Side-chain replacements in a minibinder against an Actinomycetota amidohydrolase

How does a small helical protein cover a surface where aromatic rings and leucines alternate with charges and exposed backbone? Burying the oily groups is favorable, but each polar group buried alongside them gives up water and needs a new partner. That is the problem posed by our target, an amidohydrolase from Actinomycetota.

The target sequence is: MVRGRRGWAHRPRTTSTGAHRSARIDRVTSAGAARVACVIEPPTDDADVPRYWRGLGLPGLVDVHVHFLPERVQEKVWAYFDQAPDHYGAPWPITYRGSVAERLATLQALGVRAFSTLPYPHKPGMAAWLNEWSAAFARTDPRVLPSATFFPEPEAARYVEQALHAGARVFKVHVQVGSFDPRDPLLDDVWARLEGTGTPVVIHCGSGPLAGEHTGPAPMAGLLERHPRLQLVIAHLGMPEYAAFLDLAERHERVHLDTTMLATDLAERLMPFDRALLPRLAGLRDKVLLGSDFPAIPHSYAHQLAVLHRLDLGEDWLRAVLWGNGARLFDLPGRGAGGPAVGAGGEAARRGGPPGP

We start from this 84-residue minibinder: MSPQEQYVEFITEEQIHRLQLFVAEEDKERMREALRKVARRLYKQYPNADDEEIRIRLAMYVYEVLVFAVSFGDSPLPFIEDSA

Folding the sequences together gives this model.
């Protein structure tokens, strides 16, 4: 049996998994609760993803880290990737280049039952407009978790309150892109409000790909000293400062991490995950959420799942990360067995609140 | 010039070309200087990285910061000059 989070050094009782195992497994495990190594093969391509989560006994996937942009904005993003002389080659190809409708259909075919849109600003005066757009977009597809954002500016507390009343279920901020200190006093009332409602904030705060003035674990530790019950999702497991962000998740009850890009082929080349941290990642099972960064990724959706599978953390870990934790965090229908239903009563069941124009 | 600086020039020109529809001609030299500074910071932050890794990191930074801003109709210069 696993003991608390701190000092997790329990000797694994599971058998190792691998291709060799698939040829020889029978039911000769010792009596009791021995963990069966995962017998489900990882997905081979996107068409195979539904077989994978069905084999885990899941009703689908929850993806906390998906981006949608206004279509004309997205088209300009694609133009950047298309503009190069042939001799450069692509630094990374973009796998999901379709229209909004095609990308929504792709997520449906994968079995993603709930996903975010995660707009975020790079300057003052942007967030309220993005929140209106995101609320309108969420009305077009019931799978969308209504997403909102904020920026350190005098108006932030007001428009965050408006976003909450309009039904926002998750917030996003990006420390490097926004070039701000998460501890900025202009955000004190915003953080207090989000702490009080328990509304999750997905925050890109690690120092990859380039360290910023306010990136890394120290500003986040300072924020959490002031708001110890804040419900955060540390994007990318805090890449590249993995150990320090695991420390934060271990120390703070409501701090979670997402798996976006974690241990993927590109990330392992650039910001590899230290395998010595796997026992701590196992111990944080209930705080880890599937994230993808769909659509602007250089790999298939199936690749990210196969990578998580190959971490060999077991089926219970995969069930929690791919569905259970997200279903609990966002209070999804048909999922009452998770931990306590945080914020359900305090959020005032927002459905179809008045969107912007 | 050193091999590292030659490679900084090479990847900077890649990014200028990818940004050509978004950066006015008169701003390109300021953009080059800012991108050179970012590339040099990446070499300092990742001293064991090879040149191709630095190229990919520069491209990720440009995508996340500059392309995002220009896609909303903003000039990329204030953002990259402040980051450099």
């Amino acid at each position: 049996m696993v003991r608390g989070r701190r000092g997790w050094a329990h000797r694994p009782r599971t058998t190792s998994t691998g291709a060799h195992r698939s040829a020889r497994i029978d039911r000769v495990t010792s009596a009791g609760a021995a963990r069966v190594a995962c017998v489900i093969e990882p997905p081979t391509d996107d068409a195979d993803v539904p077989r994978y989560w069905r084999g885990l006994g899941l009703p689908g996937l929850v993806d906390v880290h998906v981006h949608f942009l206004p279509e004309r904005v997205q088209e300009k993003v694609w133009a950047y990737f298309d503009q190069a002389p042939d001799h450069y080659g692509a630094p990374w190809p973009i796998t999901y280049r379709g229209s909004v409708a095609e990308r929504l259909a792709t997520l449906q075919a994968l079995g993603v039952r709930a996903f975010s849109t995660l707009p975020y600003p790079h300057k003052p005066g942007m967030a309220a407009w993005l929140n209106e757009w995101s609320a309108a977009f969420a009305r077009t597809d019931p799978r969308v978790l209504p997403s909102a954002t904020f920026f350190p500016e005098p108006e932030a507390a007001r428009y965050v309150e408006q976003a909450l009343h309009a039904g926002a279920r998750v917030f996003k901020v990006h420390v490097q892109v926004g070039s701000f200190d998460p501890r900025d006093p202009l955000l004190d009332d915003v953080w207090a409000r989000l702490e009080g409602t328990g509304t999750p904030v997905v925050i890109h705060c690690g120092s990859g790909p380039l360290a910023g003035e306010h990136t890394g674990p120290a500003p986040m530790a300072g924020l959490l000293e002031r708001h110890p019950r804040l419900q955060l999702v540390i994007a990318h497991l805090g890449m590249p400062e993995y150990a320090a962000f695991l420390d934060l998740a271990e120390r703070h009850e409501r701090v979670h991490l997402d798996t976006t890009m974690l241990a993927t082929d590109l990330a392992e080349r650039l910001m590899p995950f230290d395998r010595a941290l796997l026992p701590r990642l196992a111990g944080l099972r209930d705080k880890v959420l599937l994230g993808s960064d769909f659509p602007a990724i250089p790999h298939s959706y199936a690749h990210q799942l196969a990578v998580l599978h190959r971490l060999d953390l077991g089926e219970d870990w995969l069930r929690a990360v791919l569905w259970g934790n997200g279903a609990r965090l966002f209070d999804l229908p048909g999922r009452g067995a998770g931990g306590p239903a945080v914020g359900a009563g305090g959020e005032a069941a927002r459905r179809g609140g008045p969107p912007g124009p | 010039m050193s091999p590292q600086e030659q490679y900084v020039e090479f990847i900077t020109e890649e990014q200028i070309h990818r940004l050509q529809l978004f950066v006015a001609e008169e701003d390109k030299e300021r953009m080059r200087e800012a991108l050179r500074k970012v590339a040099r910071r990446l070499y300092k932050q990742y001293p064991n990285a090879d040149d191709e890794e630095i190229r990919i990191r520069l491209a990720m930074y440009v995508y996340e910061v500059l392309v995002f801003a220009v896609s909303f109709g903003d000039s990329p210069l204030p953002f990259i000059e402040d980051s450099a």

Every structure and every change in binding here comes from prediction, not measurement. Replacements are always in the binder, and each design is compared with the best so far, the working design.

We begin with Q15Y+D74Q, and predicted binding is greatly reduced. In the starting binder, Q15 on helix 1 hydrogen-bonds to the target's Y80, while loop residue D74 bonds to its H122 and forms a salt bridge with its K123. The variant cannot be placed reliably, so either the added bulk or the lost charge could be responsible.

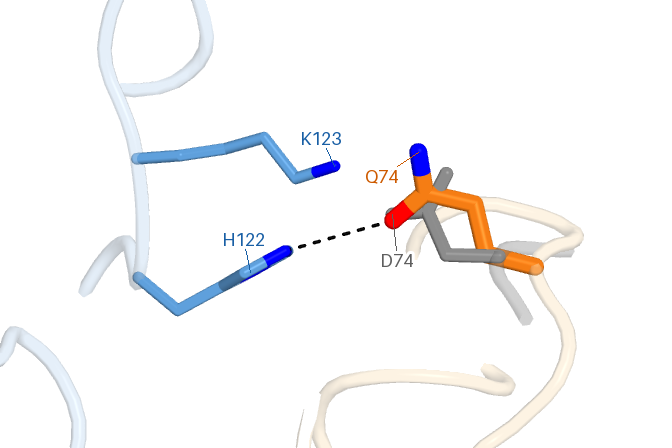
D74Q beside target H122 and K123, with the old side chain gray, the new one orange and target residues blue. Here and below, any dashes link polar atoms that lie close in one sampled model; some don't hold up in repeat predictions, and the text doesn't count them.

With E14W+L42F, predicted binding is essentially unchanged. On helix 1, tryptophan lies against target Y88 as glutamate did, but without the backbone hydrogen bond. On helix 2, phenylalanine keeps leucine's contact with target L210 and adds P209. Hydrogen bonds elsewhere disappear, perhaps offsetting the extra packing, and neither replacement is kept.

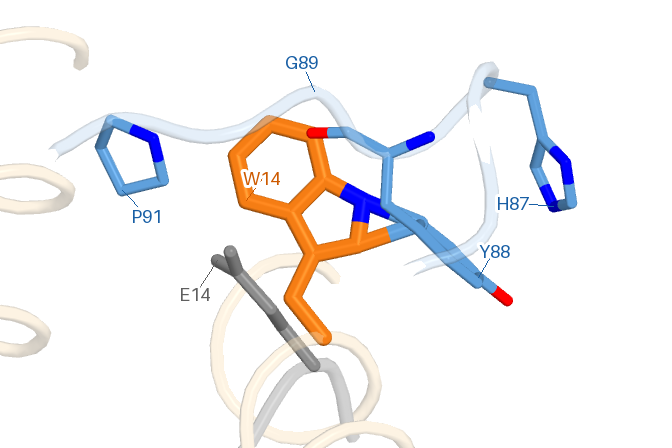
E14W with target H87, Y88, G89 and P91.

Q45L+V67D sharply reduces predicted binding. Q45, on helix 2, bonds to the backbone of target S207 and A211, which a leucine side chain cannot do. V67, on helix 3, rests against target V77, a greasy neighbor for a carboxylate. Both costs are plausible, but no dependable model of the complex emerges to separate them.

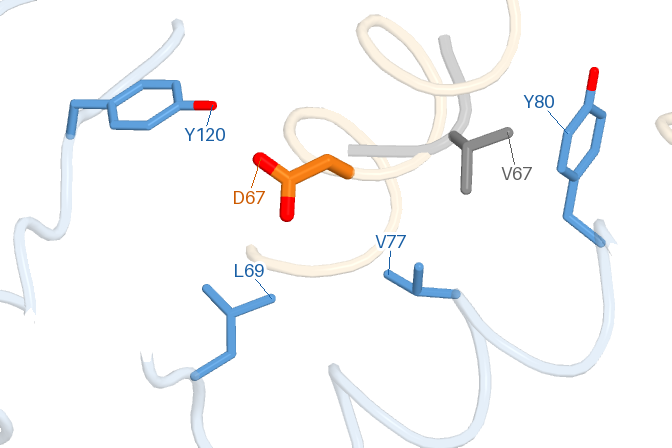
V67D, laid onto the earlier design's pose, among target L69, V77, Y80 and Y120.

F79L, on helix 4, leaves predicted binding about where it was. Leucine meets target H122 just as phenylalanine does, suggesting that this contact does not require an aromatic ring.

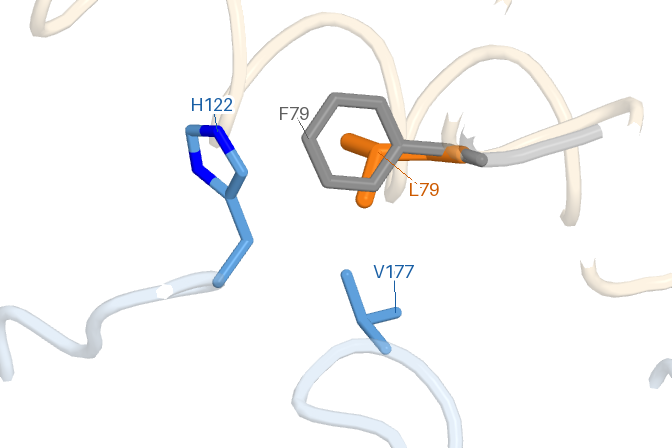
F79L near target H122 and V177.

The loop replacement F22Y also makes little difference to predicted binding. Phenylalanine lies against target K76 and Y80, whereas tyrosine only grazes K76, so this packing seems to contribute little. We are still working from the starting sequence.

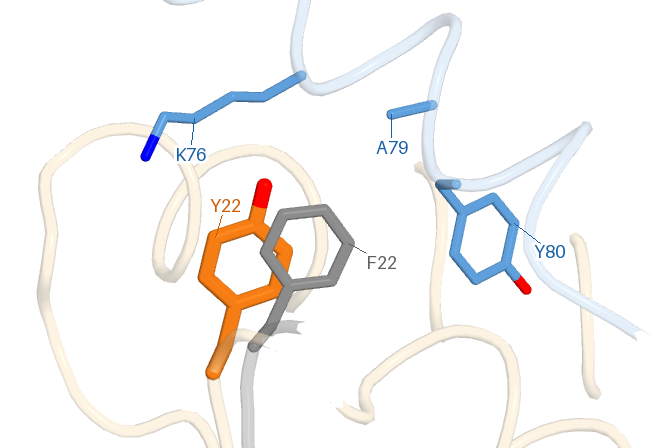
F22Y beside target K76, A79 and Y80.

Next is S83H, and predicted binding is improved. Serine, on helix 4, hardly reaches target Q176; the larger histidine settles against target S179. Although binder Q20 loses its hydrogen bond to target Q83, extending a polar ring toward this polar patch apparently pays. This becomes the working design.

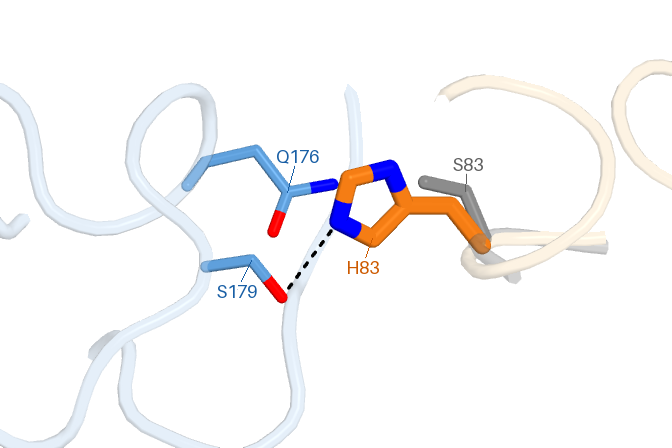
S83H with target Q176 and S179.

Adding Q15M+D50L+F79Y reduces predicted binding. Methionine gives up glutamine's hydrogen bond to target Y80, and leucine at loop position 50 forfeits the salt bridge to target R269. Tyrosine stays on target H122 but exchanges V177 and G178 for K123. The lost polar pairings are reasonable suspects, though neither is tested alone.

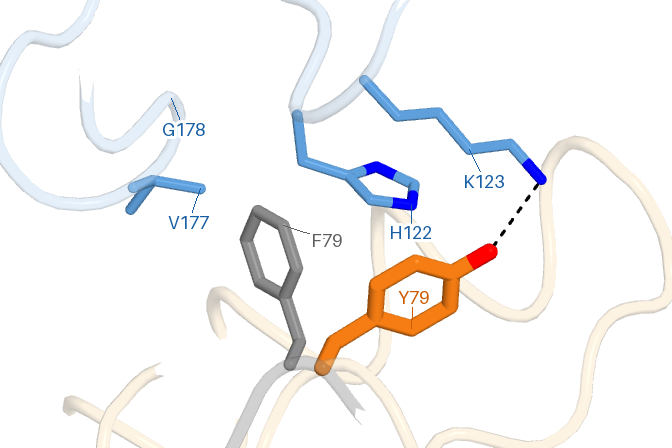
F79Y among target H122, K123, V177 and G178.

For R57K+F68Y, both on helix 3, predicted binding holds level. Lysine preserves arginine's hydrogen bond to the backbone of target L270. Tyrosine retains the ring's packing against target L69 and Y120 and adds a bond to the Y120 backbone. That bond may only repay the cost of stripping water from the hydroxyl. We keep neither replacement.

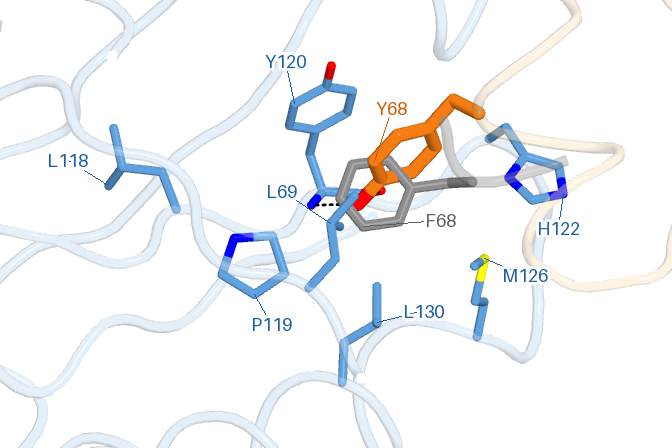
F68Y with target neighbors including L69, Y120 and H122.

Y63F+F68M+F79I improves predicted binding. Position 63, on helix 3, sits among target V77, F81, W92 and A296; without its hydroxyl, the ring keeps these and adds Y80. Methionine at 68 leaves target L69 and lies along Y120, H122 and V177, while isoleucine at 79 retains only H122. Phenylalanine plausibly suits its nonpolar pocket better, but the credit belongs to the set, and all three enter the working design.

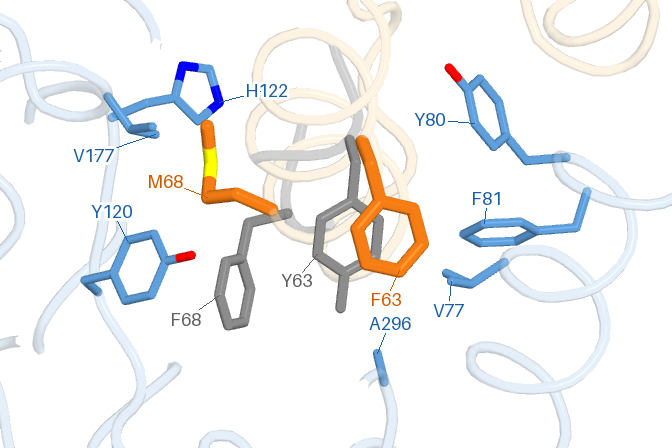
Y63F and F68M with target V77, Y80, F81, Y120, H122, V177 and A296.

With Q45E+R55L+F72V, predicted binding is much reduced. Q45 donates hydrogen bonds to the target backbone at S207 and A211, and R55, on helix 3, does so at Y88 and G89. Neither new side chain can donate, and both make only glancing contact. Valine at 72, also on helix 3, stays on target M126 and trades L130 for W129. The lost backbone bonds offer the simplest interpretation.

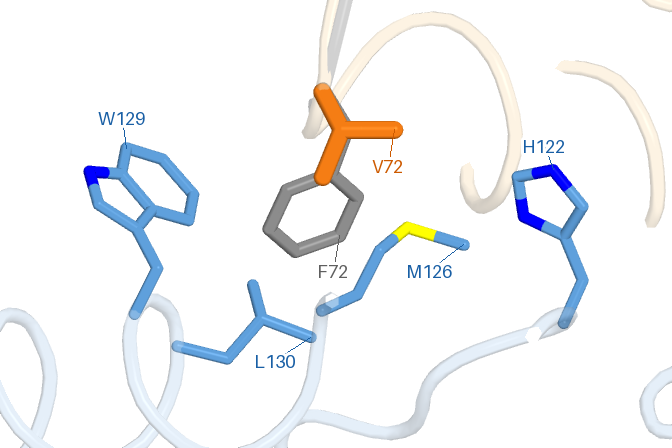
F72V near target H122, M126, W129 and L130.

R18M+Y61F+D82K gives reduced predicted binding. From helix 1, R18 bonds to the backbone of target Y80, F81 and G89; methionine packs in the same area without those bonds. On helix 3, position 61 keeps its contact with target L210, and on helix 4, lysine meets target S179 more fully than aspartate did. That points toward the missing arginine, without proving it.

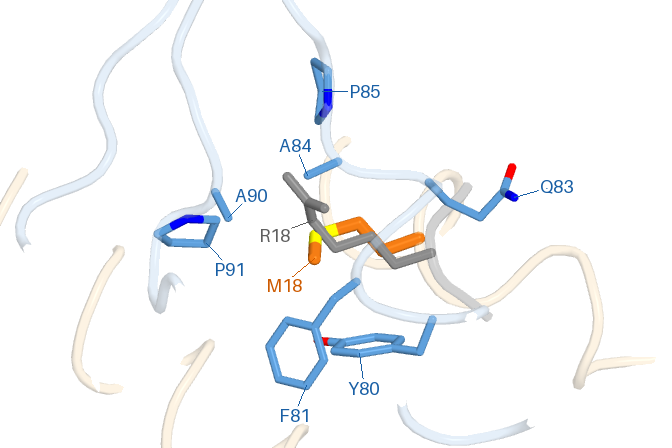
R18M with target neighbors including Y80, F81, Q83 and A84.

Now take M68S+F72A, for which predicted binding is improved. Serine gives up methionine's contact with target V177 but hydrogen-bonds to the backbone of Y120 and H122. Alanine still touches target M126, though no longer L130. Nearby, binder E64 gains a backbone hydrogen bond to target Y120, and binder V67 moves from target V77 to Y120. The smaller side chains may together let helix 3 sit closer to this loop. Both are carried forward.

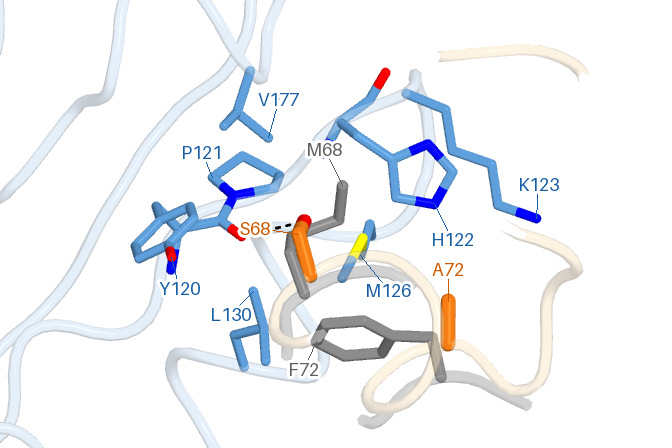
M68S and F72A beside target Y120, P121, H122, K123, M126, L130 and V177.

E13P+L19M+R57E brings a large reduction in predicted binding. E13 scarcely touches the target, but proline there could distort helix 1. On the same helix, position 19 moves from target Y80 to K76, while glutamate at 57 loses arginine's bond to the target's L270 backbone. The whole binder shifts, its F10 leaving target H87 and Y88 for W129, so blame is hard to assign.

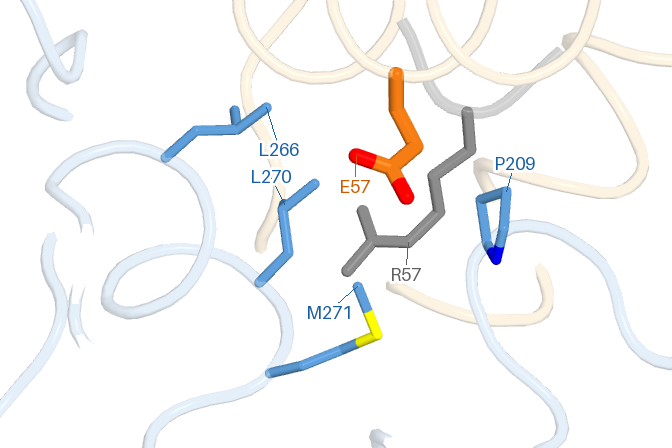
R57E with target P209, L266, L270 and M271.

R41N+A59W reduces predicted binding severely. R41, on helix 2, stretches across target L210 to the backbone of A211, and A59, on helix 3, sits against target P91. Asparagine may be too short, or tryptophan too bulky, but without a trustworthy placement of the variant these remain conjectures.

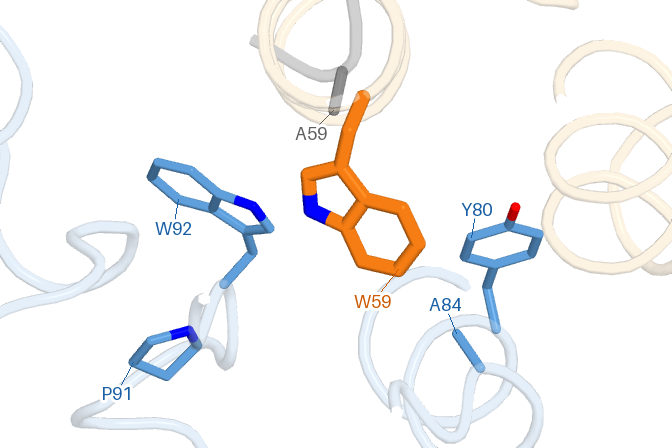
A59W among target Y80, A84, P91 and W92.

With M60L+V67K, both on helix 3, predicted binding is effectively unchanged. Leucine keeps methionine's contacts with target W92 and P209 but loses L266 and L270. Lysine keeps valine's contact with target L69 but loses Y120, which gains a hydrogen bond from binder E64. That bond may compensate, though the contacts do not settle the matter. The working design stands.

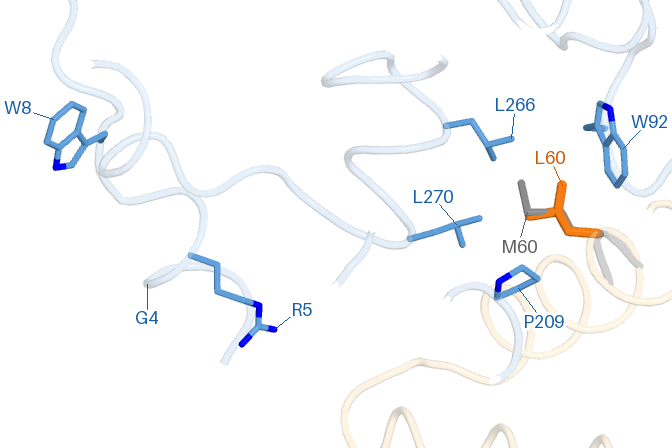
M60L with target neighbors including W92, P209, L266 and L270.

The best design overall therefore carries Y63F+F68S+F72A+F79I+S83H, and its predicted binding is greatly improved over the start. Its sequence is: MSPQEQYVEFITEEQIHRLQLFVAEEDKERMREALRKVARRLYKQYPNADDEEIRIRLAMYVFEVLVSAVSAGDSPLPIIEDHA

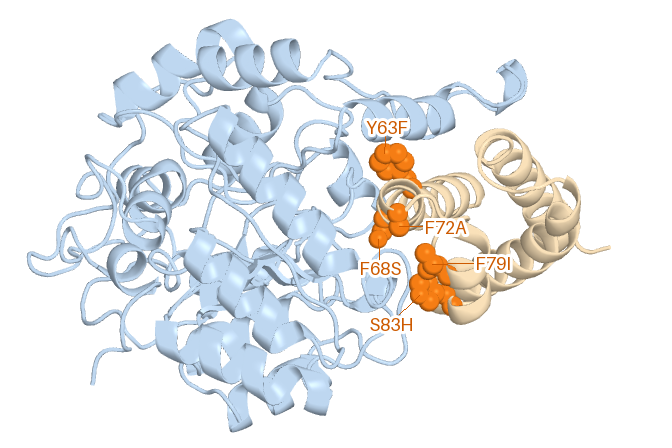
The final complex, with the target pale blue, the binder pale orange and side chains that differ from the start as orange spheres.

So what does this target want? The predictions favor a nonpolar center on helix 3, with binder F63 among the target's V77, Y80, F81 and W92, and methionine or leucine at 60. Around it, they favor hydrogen-bond donors facing exposed target backbone: binder R18, R41, Q45, R55, S68, and arginine or lysine at 57. They also favor keeping binder Q15 against target Y80, and the acids D50 and D74 opposite target R269 and K123. Small residues do well together at binder positions 68 and 72, an aliphatic side chain suffices at 79, and histidine outperforms serine at 83.

Most of these preferences are inferred from grouped replacements, and so are the cautions. The predictions argue against removing those donors and salt bridges, placing an acid at binder position 45, 57 or 67, crowding position 59, or putting proline into helix 1.